The target is a bacterial protein of the TIGR04076 family. Its site spans several strands and the neighbouring loops, mixing exposed hydrophobic side chains with charges of both signs. The binder is an antibody Fv, considered here as a ranked series of variants. All structures are modelled, and binding effects are predicted from them rather than measured.

Target sequence: MAVTFPKIGNQVIAKVIGMQNDCTIGMKVGDEFELSVHQCGNFCGYFYHNLFNWVTTLQFGGTFPLFENPDIQVWDCPNAKNRVQVELKRIKR

Starting Fv: VH: EVQLVQSGAEVKKPGASVKVSCKASGYTFITYVIHWVRQAPGQGLEWIGYINVFKDIPTYRRKFQGRVTMTADTSTSTVYMELSSLRSEDTAVYYCARGSRPLRIFDGFAYWGQGTLVTVSS VL: DVQVTQSPSSLSASVGDRVTITCRSSQSLPLDEDTYPLSWYLHKPGKAPQLLIYEASNRASGVPDRFSGSGSGTDFTLTISSLQPEDFATYYCQQLIRNPLTFGQGTKVEIK

Modelled complex:
Amino acid sequence: MAVTFPKIGNQVIAKVIGMQNDCTIGMKVGDEFELSVHQCGNFCGYFYHNLFNWVTTLQFGGTFPLFENPDIQVWDCPNAKNRVQVELKRIKR
Amino acid sequence: EVQLVQSGAEVKKPGASVKVSCKASGYTFITYVIHWVRQAPGQGLEWIGYINVFKDIPTYRRKFQGRVTMTADTSTSTVYMELSSLRSEDTAVYYCARGSRPLRIFDGFAYWGQGTLVTVSS
Amino acid sequence: DVQVTQSPSSLSASVGDRVTITCRSSQSLPLDEDTYPLSWYLHKPGKAPQLLIYEASNRASGVPDRFSGSGSGTDFTLTISSLQPEDFATYYCQQLIRNPLTFGQGTKVEIK
Repeated sequence: MAVTFPKIGNQVIAKVIGMQNDCTIGMKVGDEFELSVHQCGNFCGYFYHNLFNWVTTLQFGGTFPLFENPDIQVWDCPNAKNRVQVELKRIKR
Repeated sequence: EVQLVQSGAEVKKPGASVKVSCKASGYTFITYVIHWVRQAPGQGLEWIGYINVFKDIPTYRRKFQGRVTMTADTSTSTVYMELSSLRSEDTAVYYCARGSRPLRIFDGFAYWGQGTLVTVSS
Repeated sequence: DVQVTQSPSSLSASVGDRVTITCRSSQSLPLDEDTYPLSWYLHKPGKAPQLLIYEASNRASGVPDRFSGSGSGTDFTLTISSLQPEDFATYYCQQLIRNPLTFGQGTKVEIK
């Protein structure tokens, strides 16, 4: 790894929790990815782009009233055929 | 208290359609996925599909693709499942069900409607 | 599709017996904090199914502690430690990692 990423705000972990069809890039149920405003690692770029506002919200202490637990959000992939679902969980540093 | 109240029993002829309703109360309707499950006489539980009420997007088991339509009416907090081209093997009790957590598709079904018997007589 | 197969298909037991039902999946089901691979349901004629166990091992709200779930990978078990009269019913497992969200064929627990 040639770059480093700032440790600002909360850590956000995306975990694949289910899917309709196989993910296009091969993500599997149980896979975890650290996400931030600066990086998505090997996480799907299209899904990450779709999630960016929520990653930002979680990283910097925001909430969304749809979710009773303020540390957790659940979203699905914009690819309607595959419908990969992730749980985003923030972890305070 | 979360409640799912379904429409009454239906008797239909082969080739007809049936539309079963599931009226939700006791929670914020748009924040949960609603699943449909059926049980034919003497058979086990069979998952049919679900609707994401927030996005108004249904997903159907392949077996039912082309014959099933799921819709939601947010003004009445009601989900509908319509099954067309009915056959005798579609005779079953149909249930709507909801998970415990918002928008999570892959969740145990904690809340169930009382069931709707659909009888397809030849 | 992920298939789940229950064993046995039926059993006869007496009040007070320990009952064990198994559920085997056609694919390994990851089990951890945020992955909810398997649920168990109780179903009596004329009533809606009732969620007993979620996440393979957690009891749903209001479920008596005689019900327990365990397992990982492809093999999962529902155990009733001391069967009560209200426990005579059909039990279903359901996998929850891959659409379609398939149920096992059911296990009927009958009075001996």

Numbering is sequential along each chain and follows no antibody scheme. In the starting design, heavy-chain CDR-H3 reaches from target Leu66, Phe67 and Trp75 to the strand bearing Gln85 and Glu87. Light-chain CDR-L3 lies along target Met19 to Asp22, while CDR-L1 meets target Lys15 and Val29.

With heavy-chain F54V, the complex is predicted to be far more loosely bound. Phe54 of CDR-H2 only grazes target Leu66 and Trp75, yet the valine mutant cannot be placed reliably on the target. A short, branched side chain may be unable to cover this patch, though such light contacts hardly explain the size of the loss.

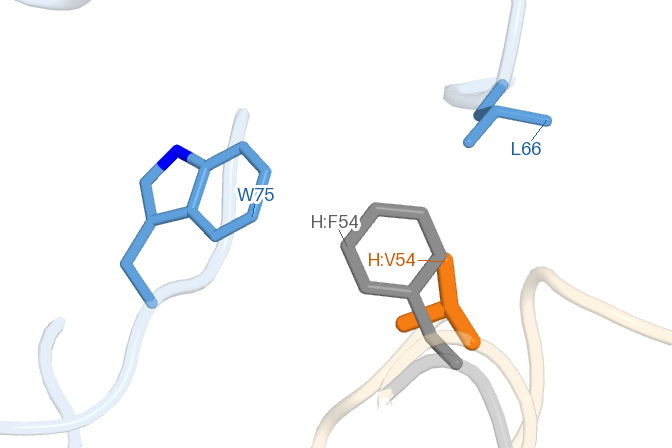
Heavy-chain F54V beside target Leu66 and Trp75, with the old side chain gray, the new one orange and target residues blue. Only one of the repeated predictions is pictured each time, with dashes for its possible hydrogen bonds; the discussion ignores those that don't recur across predictions.

Light-chain P30K has a predicted affinity far above that of the starting design, and becomes the best design so far. Pro30 of CDR-L1 rests against target Val29, which the lysine merely brushes. The gains appear elsewhere: light-chain Leu31 now meets target Ile17, and heavy-chain Ile30 and Lys55 meet target Leu66 and Trp75, respectively. Removing proline's backbone constraint may let the loop, and with it the Fv, settle differently.

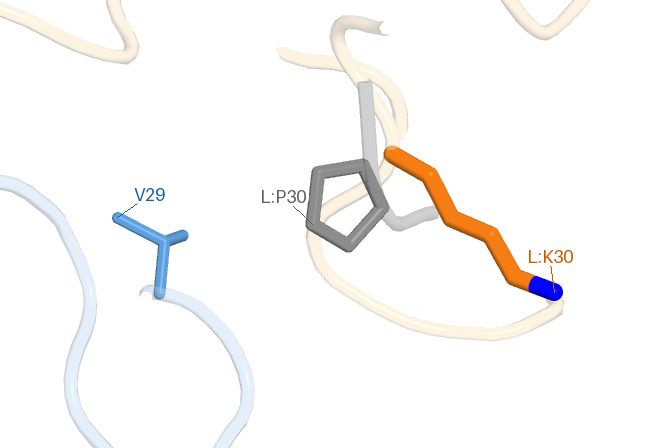
Light-chain P30K beside target Val29.

For this binder, heavy-chain L103Q is predicted to be about neutral for binding, and leucine stays. Both residues at this CDR-H3 position contact target Phe67 and Trp75 and make a backbone hydrogen bond to Gln85. Glutamine exchanges target Leu66 for Val74. Heavy-chain Ile30 also leaves Leu66, while heavy-chain Lys55 gains a salt bridge to target Asp76, so the gains and losses may cancel.

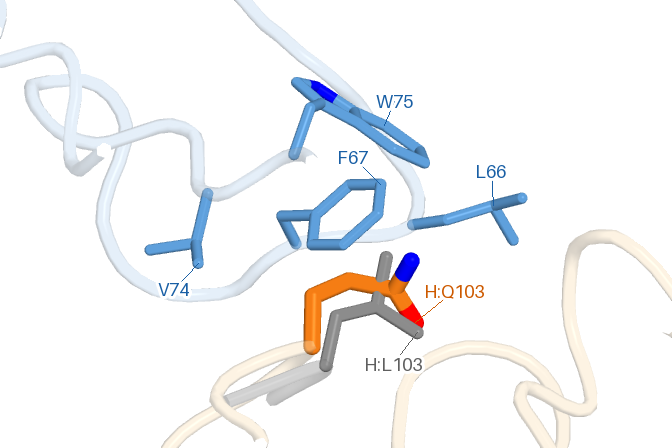
Heavy-chain L103Q among target Leu66, Phe67, Val74 and Trp75.

The light-chain D32E mutant looks, as modelled, like a long step backward. Asp32 of CDR-L1 forms a salt bridge with target Lys15, whereas glutamate yields no dependable binding geometry. The charge is unchanged, which suggests that one extra methylene misplaces the carboxylate.

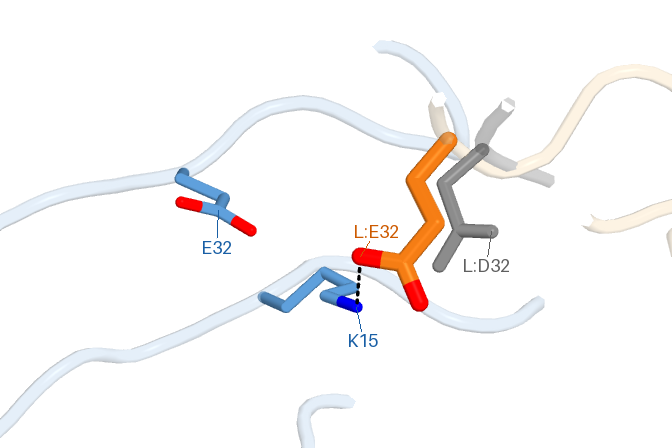
Light-chain D32E with the target's Lys15 and Glu32.

With light-chain R98M, the modelled complex seems much more loosely bound. Arg98 of CDR-L3 lies against target Met19 and forms a salt bridge with Asp22. Methionine preserves the packing but cannot pair with the acid, pointing to the charge as the important loss.

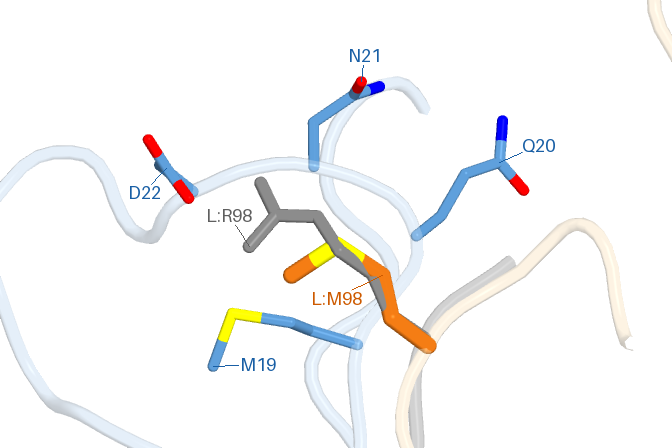
Light-chain R98M beside the target loop from Met19 to Asp22.

Predicted affinity for light-chain I97N falls far below that of the best design so far. Ile97 of CDR-L3 makes a main-chain hydrogen bond with the backbone of target Met19 and sets its side chain against Val29. The mutant has no reliable placement. Asparagine has the same backbone groups, so the likelier difficulty is a polar amide at a hydrophobic contact.

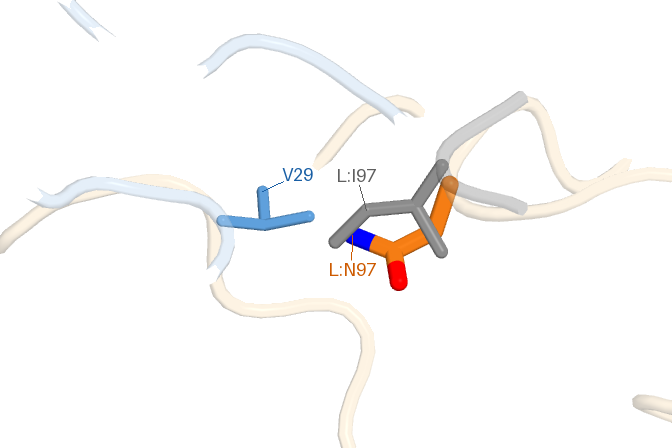
Light-chain I97N beside target Val29.

Light-chain R98N is expected to hinder binding severely. Where arginine engages target Met19 and Asp22, asparagine gives no trustworthy model of the complex. Short and neutral, it is probably ill suited to replace either the packing or the ion pair.

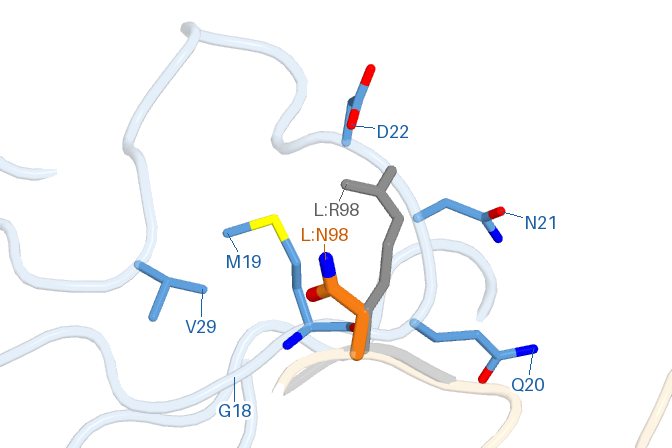
Light-chain R98N with target Gly18 to Asp22 and Val29.

The heavy-chain R104L mutant looks like a major setback in the predictions. Arg104 of CDR-H3 leans on target Ile17 and pairs with Glu87, while the leucine mutant's position is uncertain. Leucine could in principle supply the nonpolar contact, so the missing salt bridge is the more plausible cause.

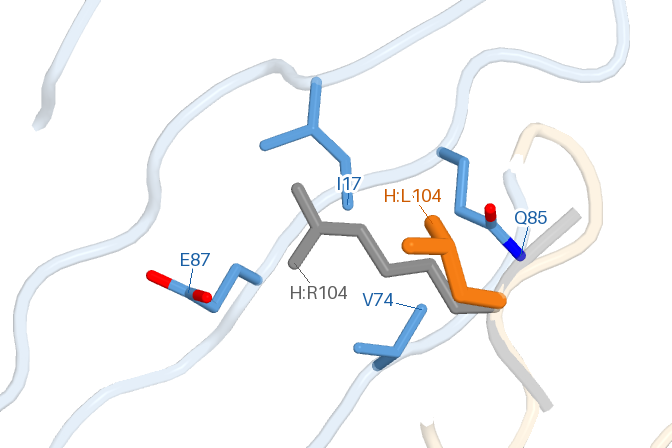
Heavy-chain R104L among target Ile17, Val74, Gln85 and Glu87.

With heavy-chain I105V, the complex is predicted to be more tightly bound, and the edit joins light-chain P30K in the best design so far. Either residue at this CDR-H3 position touches target Gln85 and hydrogen-bonds to it through the backbone. Elsewhere, heavy-chain Ile30 loses contact with target Leu66. Valine keeps the beta branching with less bulk and may fit more easily, but the contacts do not explain the gain.

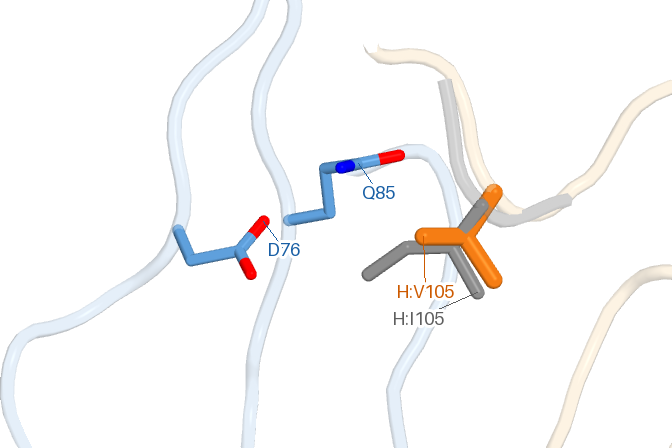
Heavy-chain I105V near target Asp76 and Gln85.

Computed affinity for light-chain R98S is greatly diminished, and arginine stays. In the best design so far, Arg98 contacts target Met19 and Asn21 and pairs with Asp22; serine scarcely reaches Met19. Light-chain Ile97 also loses its backbone hydrogen bond to Met19, suggesting that arginine helps hold the two loops together. Light-chain Leu31 trades target Lys15 for Val29 and heavy-chain Ile30 regains target Leu66, apparently without making up the loss.

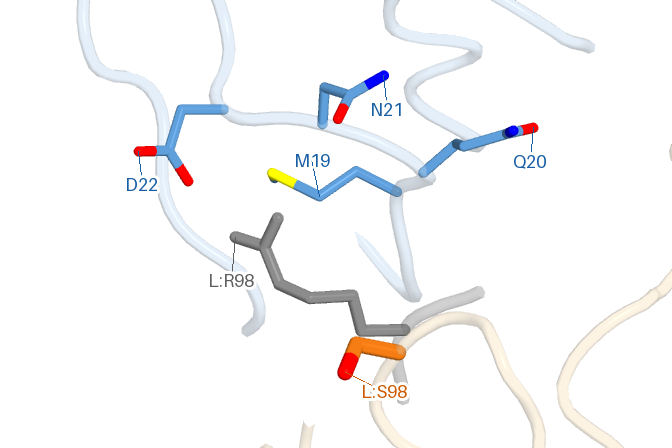
Light-chain R98S beside target Met19, Gln20, Asn21 and Asp22.

For this binder, light-chain N99L is predicted to help binding, and it is carried forward. Asn99 of CDR-L3 touches target Gln20 and hydrogen-bonds to it. Leucine gives up that bond, keeps both the Gln20 packing and a backbone hydrogen bond with target Met19, and adds contact with Arg83. Glutamine and arginine have hydrocarbon stems beneath their polar tips, and covering these may be worth more than a hydrogen bond for which water competes.

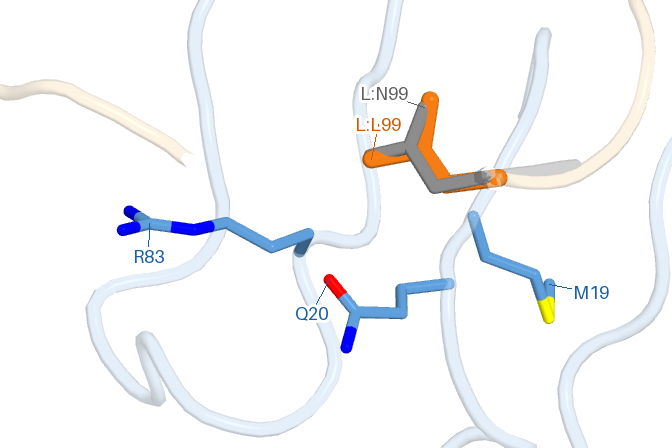
Light-chain N99L among target Met19, Gln20 and Arg83.

The light-chain L99R mutant looks far worse in the model, and leucine is retained. Arginine keeps the contacts with target Met19 and Gln20, adding a salt bridge to Asp76 and a hydrogen bond to the backbone of Arg83. However, it loses leucine's packing against Arg83 and brings a like charge close to it. Light-chain Leu31 also shifts from target Lys15 to Val29. Repulsion and the cost of shedding water plausibly outweigh the new bonds.

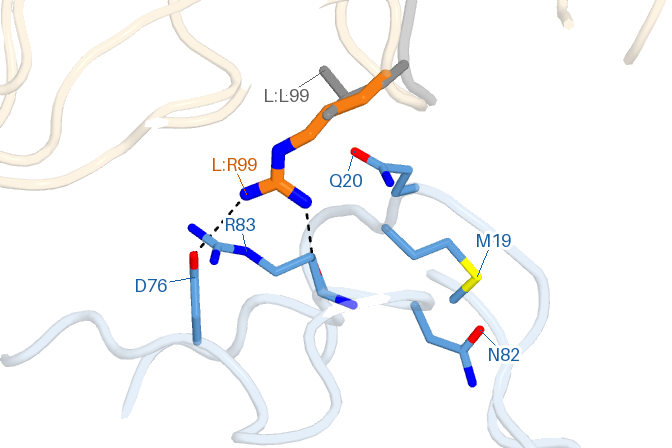
Light-chain L99R with target Met19, Gln20, Asp76, Asn82 and Arg83.

With heavy-chain T59P, the modelled complex seems about as tightly bound, and the edit is set aside. Thr59 of CDR-H2 both touches and hydrogen-bonds to target Arg83; proline keeps only the packing. A backbone hydrogen bond to Arg83 passes from heavy-chain Pro58 to Ile57, and heavy-chain Leu103 loses contact with target Trp75. The loop appears able to hold Arg83 in more than one way.

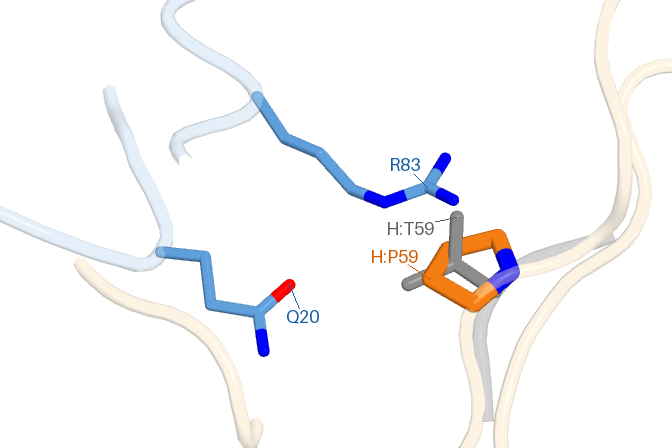
Heavy-chain T59P near target Gln20 and Arg83.

Light-chain K30R roughly retains the predicted affinity of the best design so far, which keeps its lysine. Both side chains only skim target Val29. Their equivalence fits a benefit from removing proline, although a contribution from their shared positive charge cannot be excluded.

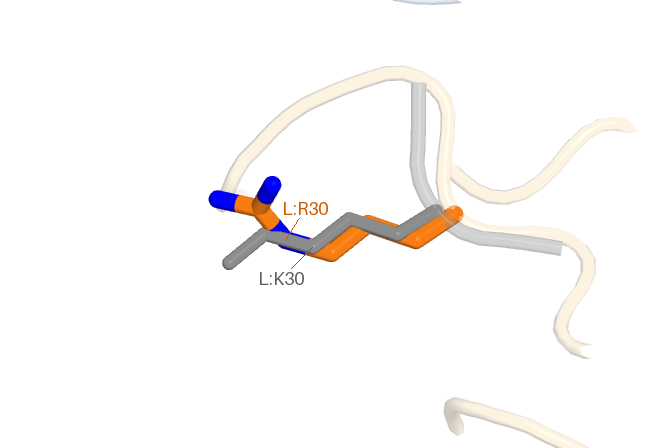
Light-chain K30R, with no target residue near enough to be drawn.

Heavy-chain F106V is predicted to hinder binding greatly. Phe106 of CDR-H3 covers target Gly18, Met19 and Gln85, and no convincing bound arrangement emerges with valine. Glycine leaves the backbone open to a broad, flat ring, and valine is probably too small to span that surface.

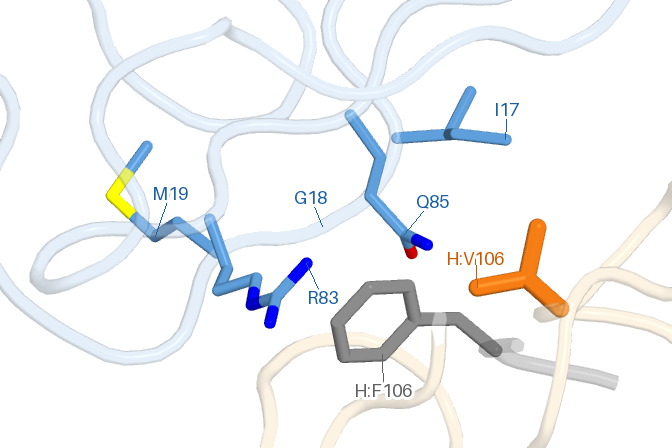
Heavy-chain F106V among target Ile17, Gly18, Met19, Arg83 and Gln85.

The heavy-chain K55S mutant looks like a wash in the predictions and is not adopted. Lys55 of CDR-H2 lies against target Trp75, whereas serine makes no lasting contact with the target. This particular contact therefore seems to contribute little.

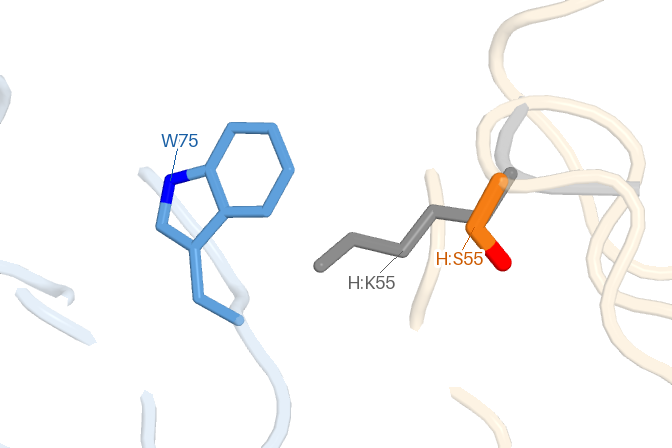
Heavy-chain K55S beside target Trp75.

With heavy-chain T31I, the complex is computed to be about as tightly bound, and threonine stays. Both residues at this CDR-H1 position contact target Leu66 and Phe67. Isoleucine is more hydrophobic but reaches no new partner, which may be why it brings no advantage.

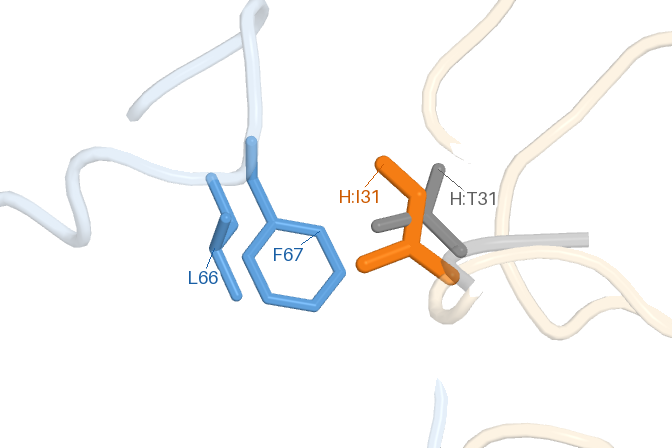
Heavy-chain T31I beside target Leu66 and Phe67.

The best design overall combines heavy-chain I105V with light-chain P30K/N99L. Its interface is modelled with confidence, and it is predicted to bind far better than the starting design.

Final Fv: VH: EVQLVQSGAEVKKPGASVKVSCKASGYTFITYVIHWVRQAPGQGLEWIGYINVFKDIPTYRRKFQGRVTMTADTSTSTVYMELSSLRSEDTAVYYCARGSRPLRVFDGFAYWGQGTLVTVSS VL: DVQVTQSPSSLSASVGDRVTITCRSSQSLKLDEDTYPLSWYLHKPGKAPQLLIYEASNRASGVPDRFSGSGSGTDFTLTISSLQPEDFATYYCQQLIRLPLTFGQGTKVEIK

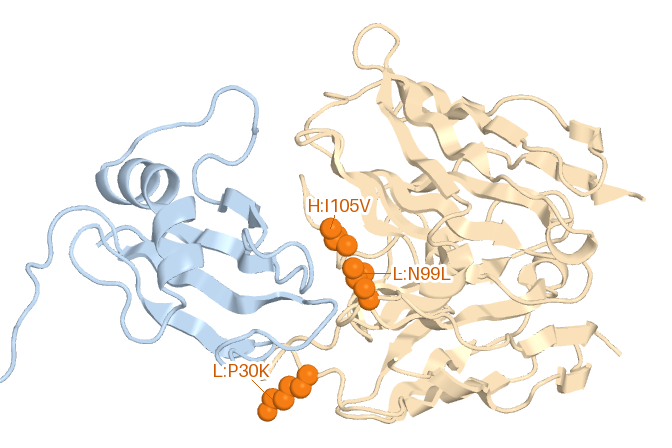
The whole final complex, with the target pale blue, the binder pale orange, and the side chains of heavy-chain I105V and light-chain P30K/N99L as orange spheres.

Against this target, the predictions favor a binder that matches its charges closely: light-chain Asp32 with target Lys15, light-chain Arg98 with target Asp22, and heavy-chain Arg104 with target Glu87. They favor aromatic rings at heavy-chain 106, over target Gly18 and Met19, and at heavy-chain 54, beside target Trp75. Aliphatic side chains suit light-chain 97, against target Val29, and light-chain 99, against target Gln20 and Arg83, while the compact valine is preferred at heavy-chain 105. Alongside these contacts run backbone hydrogen bonds from CDR-L3 to target Met19 and from CDR-H3 to target Gln85. Light-chain 30 accepts lysine or arginine, and heavy-chain 31, 55, 59 and 103 each tolerate the one alternative tried.

The predictions disfavor neutralizing either paired arginine, lengthening the paired aspartate, or shrinking either phenylalanine to valine. They also argue against proline at light-chain 30, a polar amide at light-chain 97, and a positive charge at light-chain 99 next to target Arg83.